The starting design is a nanobody that rests all three of its CDR loops against a TlpA family protein disulfide reductase from Actinomycetes.

Target sequence: MTSIDGQQISLPAAGKPTAVFFFSVGCGECVGGVRSLGEAAASAEDNGTDAQFLAVDMDPREPKETIEGFMEYVEAEHVPAAIDEGAVLSQRFDVAALSTLIIVDADGKVTFRATDPAADTIVAELEKAGA

Starting nanobody: DVQLQESGGGSVQAGGSLTLSCTASGLTGSIILRGWYRQAPGKERELIATIFASGKIYYKDSVQGRFIITRDNTGDNTKSTVTLQMNRLKPEDTAVYYCNTADGGSKGYTWGQGTRVTVSS

Predicted complex (target, then binder):
């Protein structure tokens, strides 16, 4: 799949787990969760934790520029964002609600699912999933 | 309850200017963004400008350099006004203009009722 800025993203990622957060820009309640995802990604990089991170916009009508501004606002620009066109990812992983974080291991299995988990929980669950 | 009220629409000749205003009331403090969209007859609504709480601004290419979005948050967290200064207007700018906002307490965008802009040749 391809992020909004043209980065190629494999899900599952080869040899490592992925934390995926489902949001929309219009969802004010999603701010904390995307911020936590960004913090988890920064922590993983600092600690050498081998994991992939992805923010998925569930509203395909939101323009790329609006998503970019949101990611800047929540200080998560280092996390790739993608649009869930046709609800493909949401259907594949059985995600029905905004503010949902899942962790997908290297085999494509969902090993964790929660609403708005904190950054330290995300990192801990990624480590459990093989990071 | 966040409510948005647009004003400033009207008719103008090509090359003219208009200023649209959007006043938000009922704010709970955590504004993420304020935006302007437009919808020409028979077309889909399109984003033309956004200002985020950080101050970051995005413009659609077709309006960049002609339209200026500004935000006035002076003095009162319960009210916020966003303006769209539209310069060098073209007939292609004819549309209903809508403002919107996303705030930290909401599950979706709040939209205004729209204000009509007509640009004649």
């Amino acid at each position: 799949m391809t992020s909004i800025d043209g980065q190629q993203i494999s899900l599952p990622a080869a040899g490592k787990p992925t934390a995926v957060f489902f949001f929309s820009v219009g969802c004010g309640e999603c701010v904390g969760g995307v911020r936590s995802l960004g913090e988890a990604a920064a922590s993983a990089e600092d600690n050498g934790t081998d994991a992939q991170f992805l923010a998925v916009d569930m509203d395909p009508r939101e323009p790329k520029e609006t998503i970019e501004g949101f990611m800047e606002y929540v200080e998560a620009e280092h996390v790739p964002a993608a649009i869930d066109e046709g609800a493909v990812l949401s259907q594949r992983f059985d995600v029905a609600a905004l503010s949902t974080l899942i962790i997908v291991d290297a085999d494509g299995k969902v090993t964790f699912r929660a609403t708005d988990p904190a950054a330290d929980t995300i990192v801990a669950e990624l480590e459990k999933a093989g990071a | 309850d966040v409510q948005l009220q647009e004003s400033g629409g009207g008719s103008v000749q090509a090359g003219g200017s208009l200023t649209l205003s959007c006043t938000a009331s009922g704010l709970t403090g955590s504004i993420i963004l304020r935006g302007w969209y437009r919808q020409a007859p028979g077309k889909e609504r399109e984003l033309i400008a956004t200002i985020f709480a950080s101050g970051k601004i995005y413009y659609k290419d077709s309006v960049q350099g002609r339209f200026i979005i500004t935000r006035d948050n002076t003095g009162d967290n319960t009210k916020s006004t966003v303006t769209l200064q539209m310069n060098r207007l073209k007939p292609e700018d004819t549309a209903v203009y809508y403002c919107n906002t996303a705030d930290g307490g909401s599950k979706g965008y709040t939209w205004g009722q729209g204000t009509r802009v007509t640009v004649s040749s």

Positions are numbered sequentially along each chain, not by an antibody scheme. All structures and outcomes here come from computation, and none has been measured in an experiment.

The binder's CDR3 lies along the target's V25 to E29, where a loop enters a helix, and forms backbone hydrogen bonds there. CDR2 covers the target helix spanning E65 to Y73. Between them, I32 of CDR1 sits against the target's G28, V31, F70 and Y73, while framework residue L47 meets the target's P63. Each candidate makes one change to the best design so far and is compared with it.

Q: The binder's K56, in CDR2, forms a salt bridge with the target's E72. What follows from changing K to R at position 56?

A: Predicted binding is essentially unchanged, so K stays. R56 pairs with the target's E68 as well as E72 and lies against G69, but the binder's F52 loses touch with F70. The gains and the loss may offset each other.

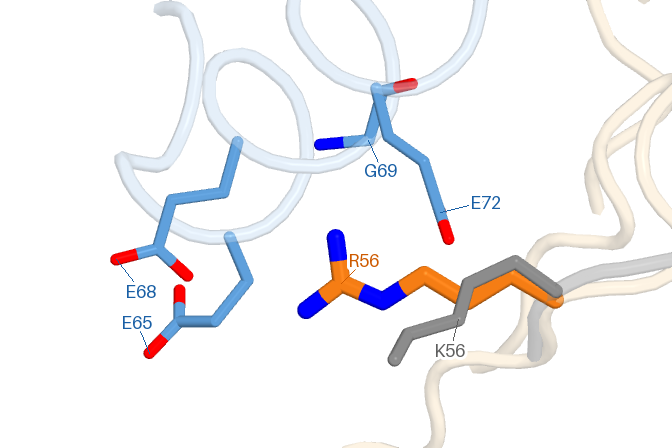
K to R at position 56 near the target's E68, G69 and E72, with the old side chain gray, the new one orange and target residues blue. In every panel, a dashed line is a polar contact in that particular model; the discussion ignores those that don't recur across predictions.

Q: In CDR3, G104 only grazes the target's G28 and E29. How does G to E at position 104 fare?

A: It comes out far ahead in the prediction and is carried forward. E104 lies against the target's V31 and Y73, forms a salt bridge with R35 and hydrogen-bonds to Y73. It probably fills an unused space with matching chemistry. Elsewhere, the binder's E44 gains a salt bridge to the target's R61, while binder residues K56, K107 and Y109 lose polar links.

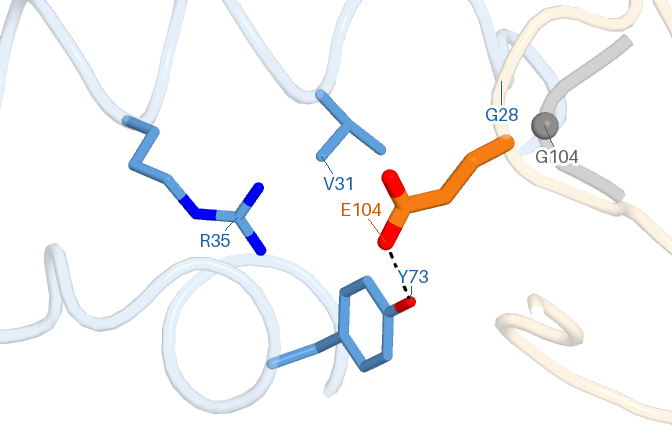
G to E at position 104, with the target's G28, V31, R35 and Y73.

Q: A102, also in CDR3, rests on the target's G26. What about A to L at position 102?

A: Predicted binding is improved, and L is kept. The longer side chain reaches the target's G28 as well as G26. Glycines leave their backbone exposed, and covering it may help, though this contact alone does not establish the cause.

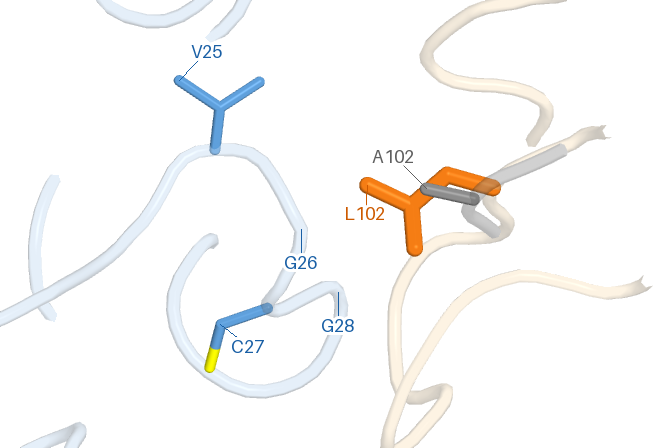
A to L at position 102, beside the target's V25 to G28.

Q: The binder's Y109 now lies against the target's G26. What happens with Y to L at position 109?

A: This candidate is expected to be a much weaker binder, so Y remains. L109 hardly reaches G26. A broad, flat ring likely covers this loop in a way that a shorter, branched side chain cannot.

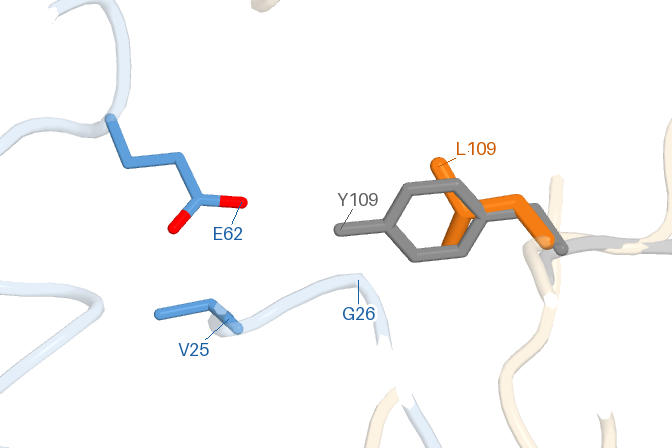
Y to L at position 109, with the target's V25, G26 and E62.

Q: The binder's S106 hydrogen-bonds to the target's G28 and E29, backbone to backbone. What does S to A at position 106 do?

A: The prediction barely moves, and S stays. A106 makes the same backbone bonds, which suggests that the serine hydroxyl is dispensable.

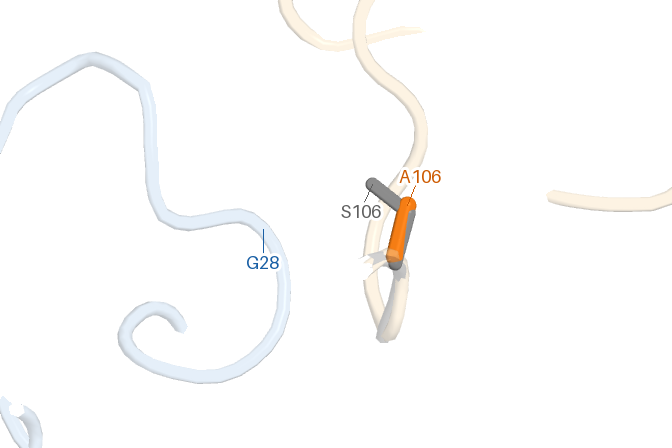
S to A at position 106, next to the target's G28.

Q: Starting again from S106 and its backbone bonds to the target's G28 and E29, what about S to G at position 106?

A: Predicted binding is reduced, and the change is dropped. The same bonds persist, so the contacts do not explain the loss. Glycine may make the loop more flexible and harder to hold in place.

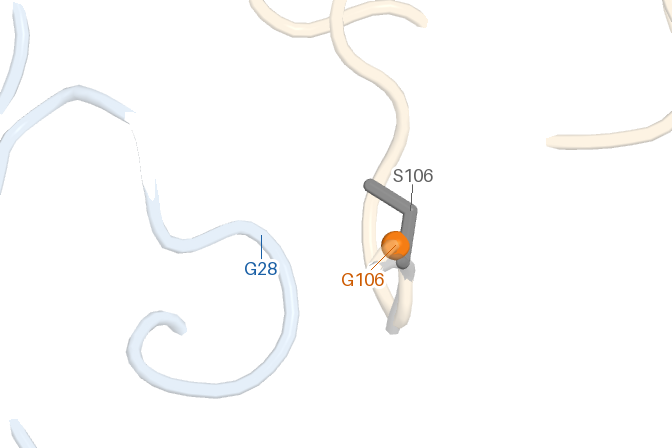
S to G at position 106, next to the target's G28.

Q: In CDR2, S54 hydrogen-bonds to the target's E72. How does S to T at position 54 compare?

A: The candidate is expected to be a stronger binder and becomes the best design so far. T54 keeps the hydrogen bond and also presses against the target's E72 and Y73, while the binder's K107 regains its salt bridge with E29. The added methyl group probably tightens the fit without sacrificing the hydroxyl.

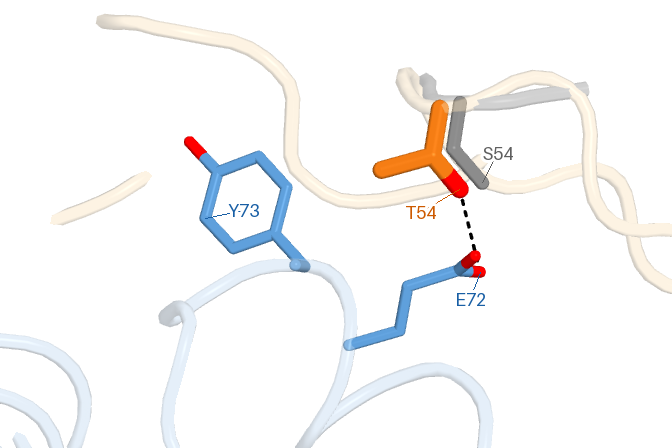
S to T at position 54, with the target's E72 and Y73.

Q: The binder's K56 now rests on the target's E68 and G69. What does K to R at position 56 do in this setting?

A: It finishes about level in the prediction, so K is retained. R56 keeps those contacts and adds salt bridges to the target's E68, E72 and E77. Exposed charge pairs often yield little, perhaps because water already satisfies both partners.

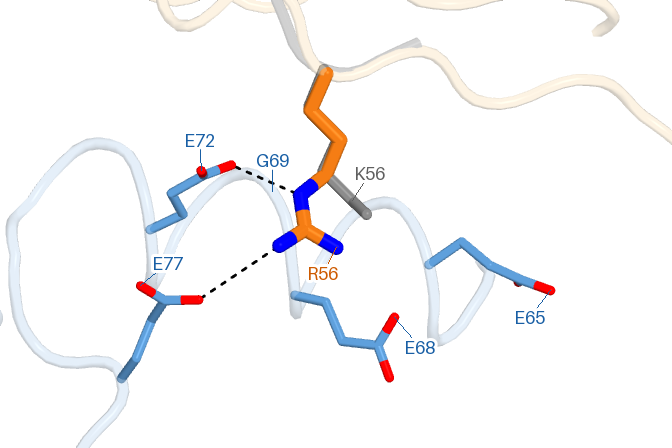
K to R at position 56, among the target's E68, G69, E72 and E77.

Q: The binder's S106 still meets the target's G28 and E29 through its backbone. What comes of S to R at position 106?

A: Predicted binding holds steady, and S stays. R106 keeps the backbone bonds but forms no salt bridge with E29, and the binder's K107 loses its own. With S, A and R alike and only G behind, having a side chain seems to matter more than which one.

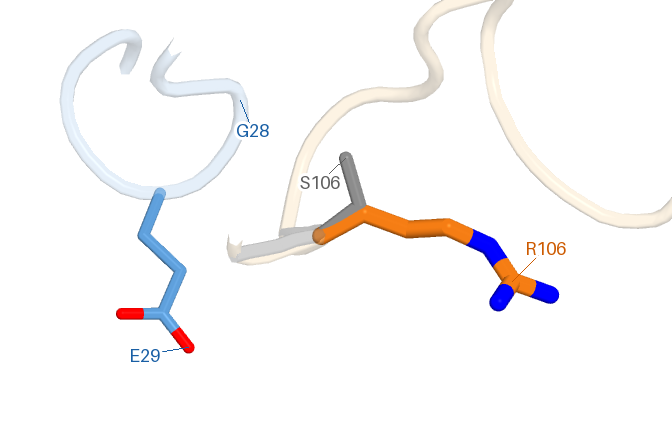
S to R at position 106, with the target's G28 and E29.

Q: F52, in CDR2, sits on the target's T66, G69 and F70. What is the effect of F to Y at position 52?

A: The candidate comes out behind in the prediction, and F is kept. Y52 holds the same contacts and hydrogen-bonds to the backbone of the target's T66, but the binder's T54 loses its bond to E72. Accommodating the hydroxyl may nudge CDR2 out of its preferred position.

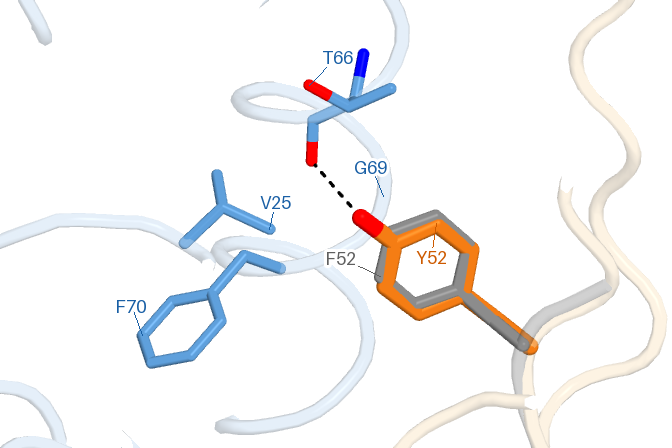
F to Y at position 52, with the target's V25, T66, G69 and F70.

Q: The binder's K107 forms a salt bridge with the target's E29. What about K to Y at position 107?

A: Predicted binding is about the same, so K remains. Y107 leans on E29 instead. Either the salt bridge contributes little or the ring makes up for it.

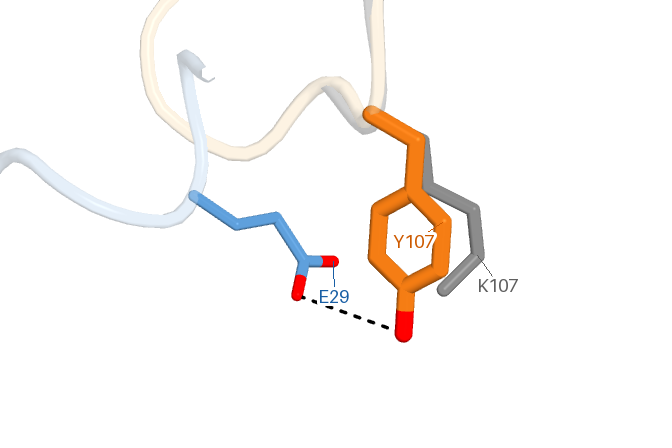
K to Y at position 107, beside the target's E29.

Q: The binder's G108 now just brushes the target's G26. How does G to Y at position 108 turn out?

A: No clear difference is predicted, and the change is set aside. Y108 also only brushes G26, and the binder's K107 loses its salt bridge. The ring apparently finds little to hold.

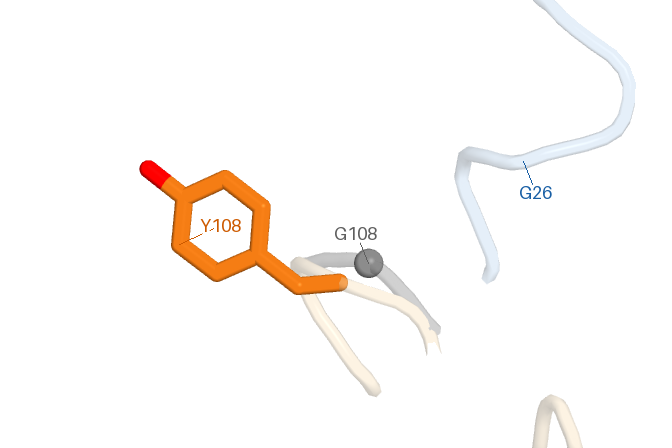
G to Y at position 108, beside the target's G26.

Q: The binder's L102 covers the target's G26 and G28. What happens with L to G at position 102?

A: The prediction is roughly unchanged, and L stays. G102 makes no lasting contact with the target, so leucine's earlier advantage over alanine is hard to credit to packing alone. The contacts leave this unexplained.

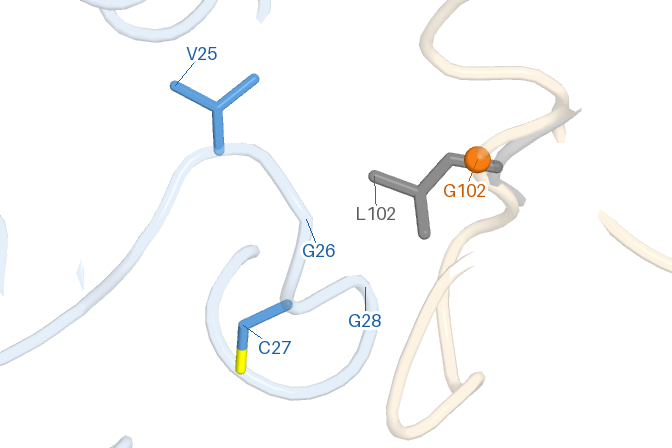
L to G at position 102, with the target's V25 to G28.

Q: In CDR1, S30 is only just within reach of the target's Y73. What does S to N at position 30 bring?

A: It ends up about even in the prediction and is not adopted. N30 remains at the fringe of Y73, probably too peripheral to matter.

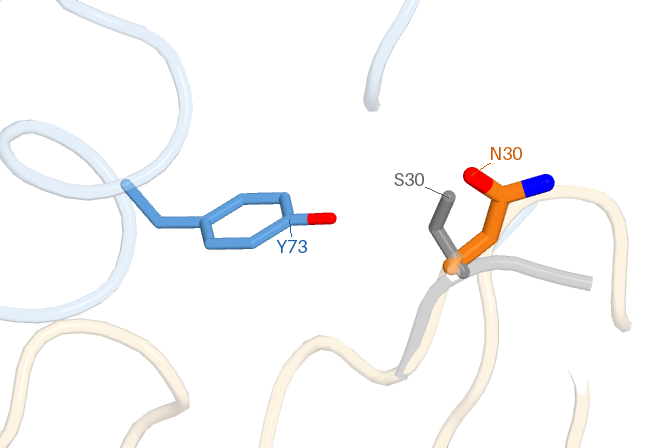
S to N at position 30, near the target's Y73.

Q: From the same light touch of the binder's S30 on the target's Y73, what about S to E at position 30?

A: Predicted binding is again unchanged, so S remains. E30 also scarcely meets Y73, and its charge finds no partner on the target.

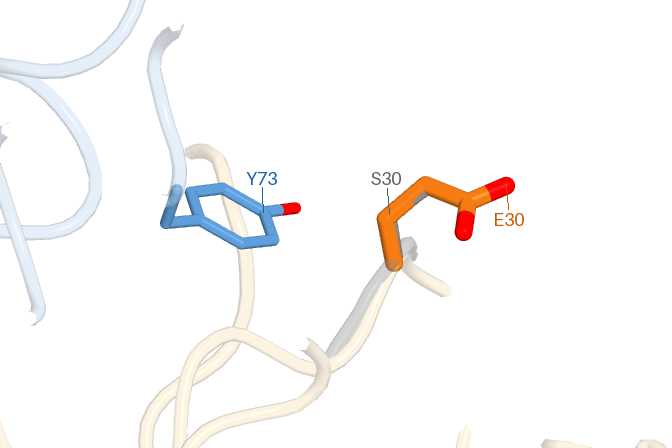
S to E at position 30, near the target's Y73.

Q: The binder's E104 lies against the target's V31, pairs with R35 and hydrogen-bonds to Y73. How does E to W at position 104 fare?

A: Predicted binding is sharply reduced, and E is kept. The binder shifts, with W104 contacting the target's G28, V31, F70 and Y73 and hydrogen-bonding to the backbone of V25. The salt bridge is gone, and despite new contacts elsewhere, binder residues I32, F52 and A53 lose their hold on V31, F70 and Y73, respectively. The bulky ring likely crowds out its neighbors.

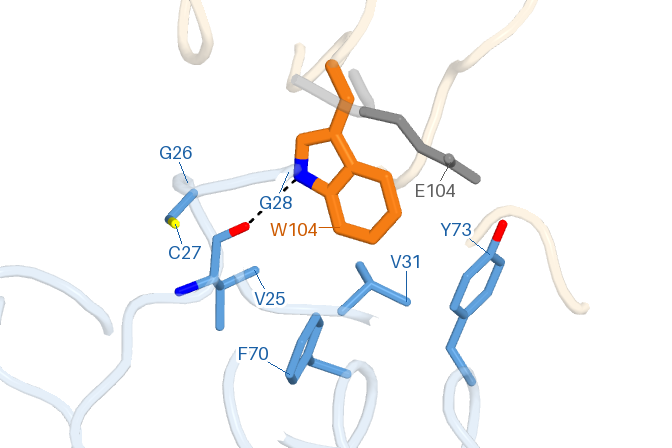
E to W at position 104, with the earlier binder overlaid on the candidate's pose and the target's V25 to G28, V31, F70 and Y73 drawn.

Q: With the binder's L102 resting on the target's G26 and G28, what follows from L to Y at position 102?

A: The candidate falls far behind in the prediction and is discarded. It cannot be placed reliably on the target, so its contacts are uncertain. Since A, L and G are all accommodated, the rigid ring may simply be too large.

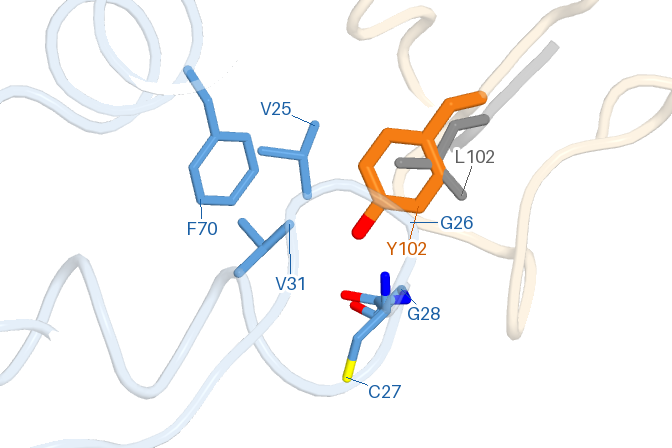
L to Y at position 102, with the target's V25 to G28, V31 and F70.

The best design overall carries G to E at position 104, A to L at position 102 and S to T at position 54. It is expected to be a much stronger binder than the start, and its interface is modelled with confidence.

Final nanobody: DVQLQESGGGSVQAGGSLTLSCTASGLTGSIILRGWYRQAPGKERELIATIFATGKIYYKDSVQGRFIITRDNTGDNTKSTVTLQMNRLKPEDTAVYYCNTLDEGSKGYTWGQGTRVTVSS

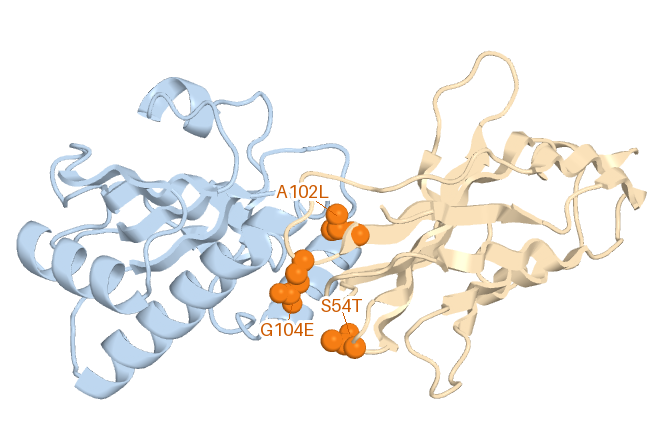
The final complex, with the target pale blue, the binder pale orange and the side chains that differ from the start as orange spheres.

Against this target, the predictions favor E at binder position 104, facing the target's V31, R35 and Y73, and the ring of Y109 over the target's G26. Along the target's helix, they favor the plain ring of F52 on T66, G69 and F70, with T54 offering a hydroxyl to E72 and extra packing near Y73. Binder position 102 suits L, although G does about as well, and position 106 works through its backbone, accepting S, A or R.

The changes tried at binder positions 30, 56, 107 and 108 make little predicted difference, even when they add salt bridges. The predictions argue against Y at 102, W at 104, L at 109, G at 106 and Y at 52.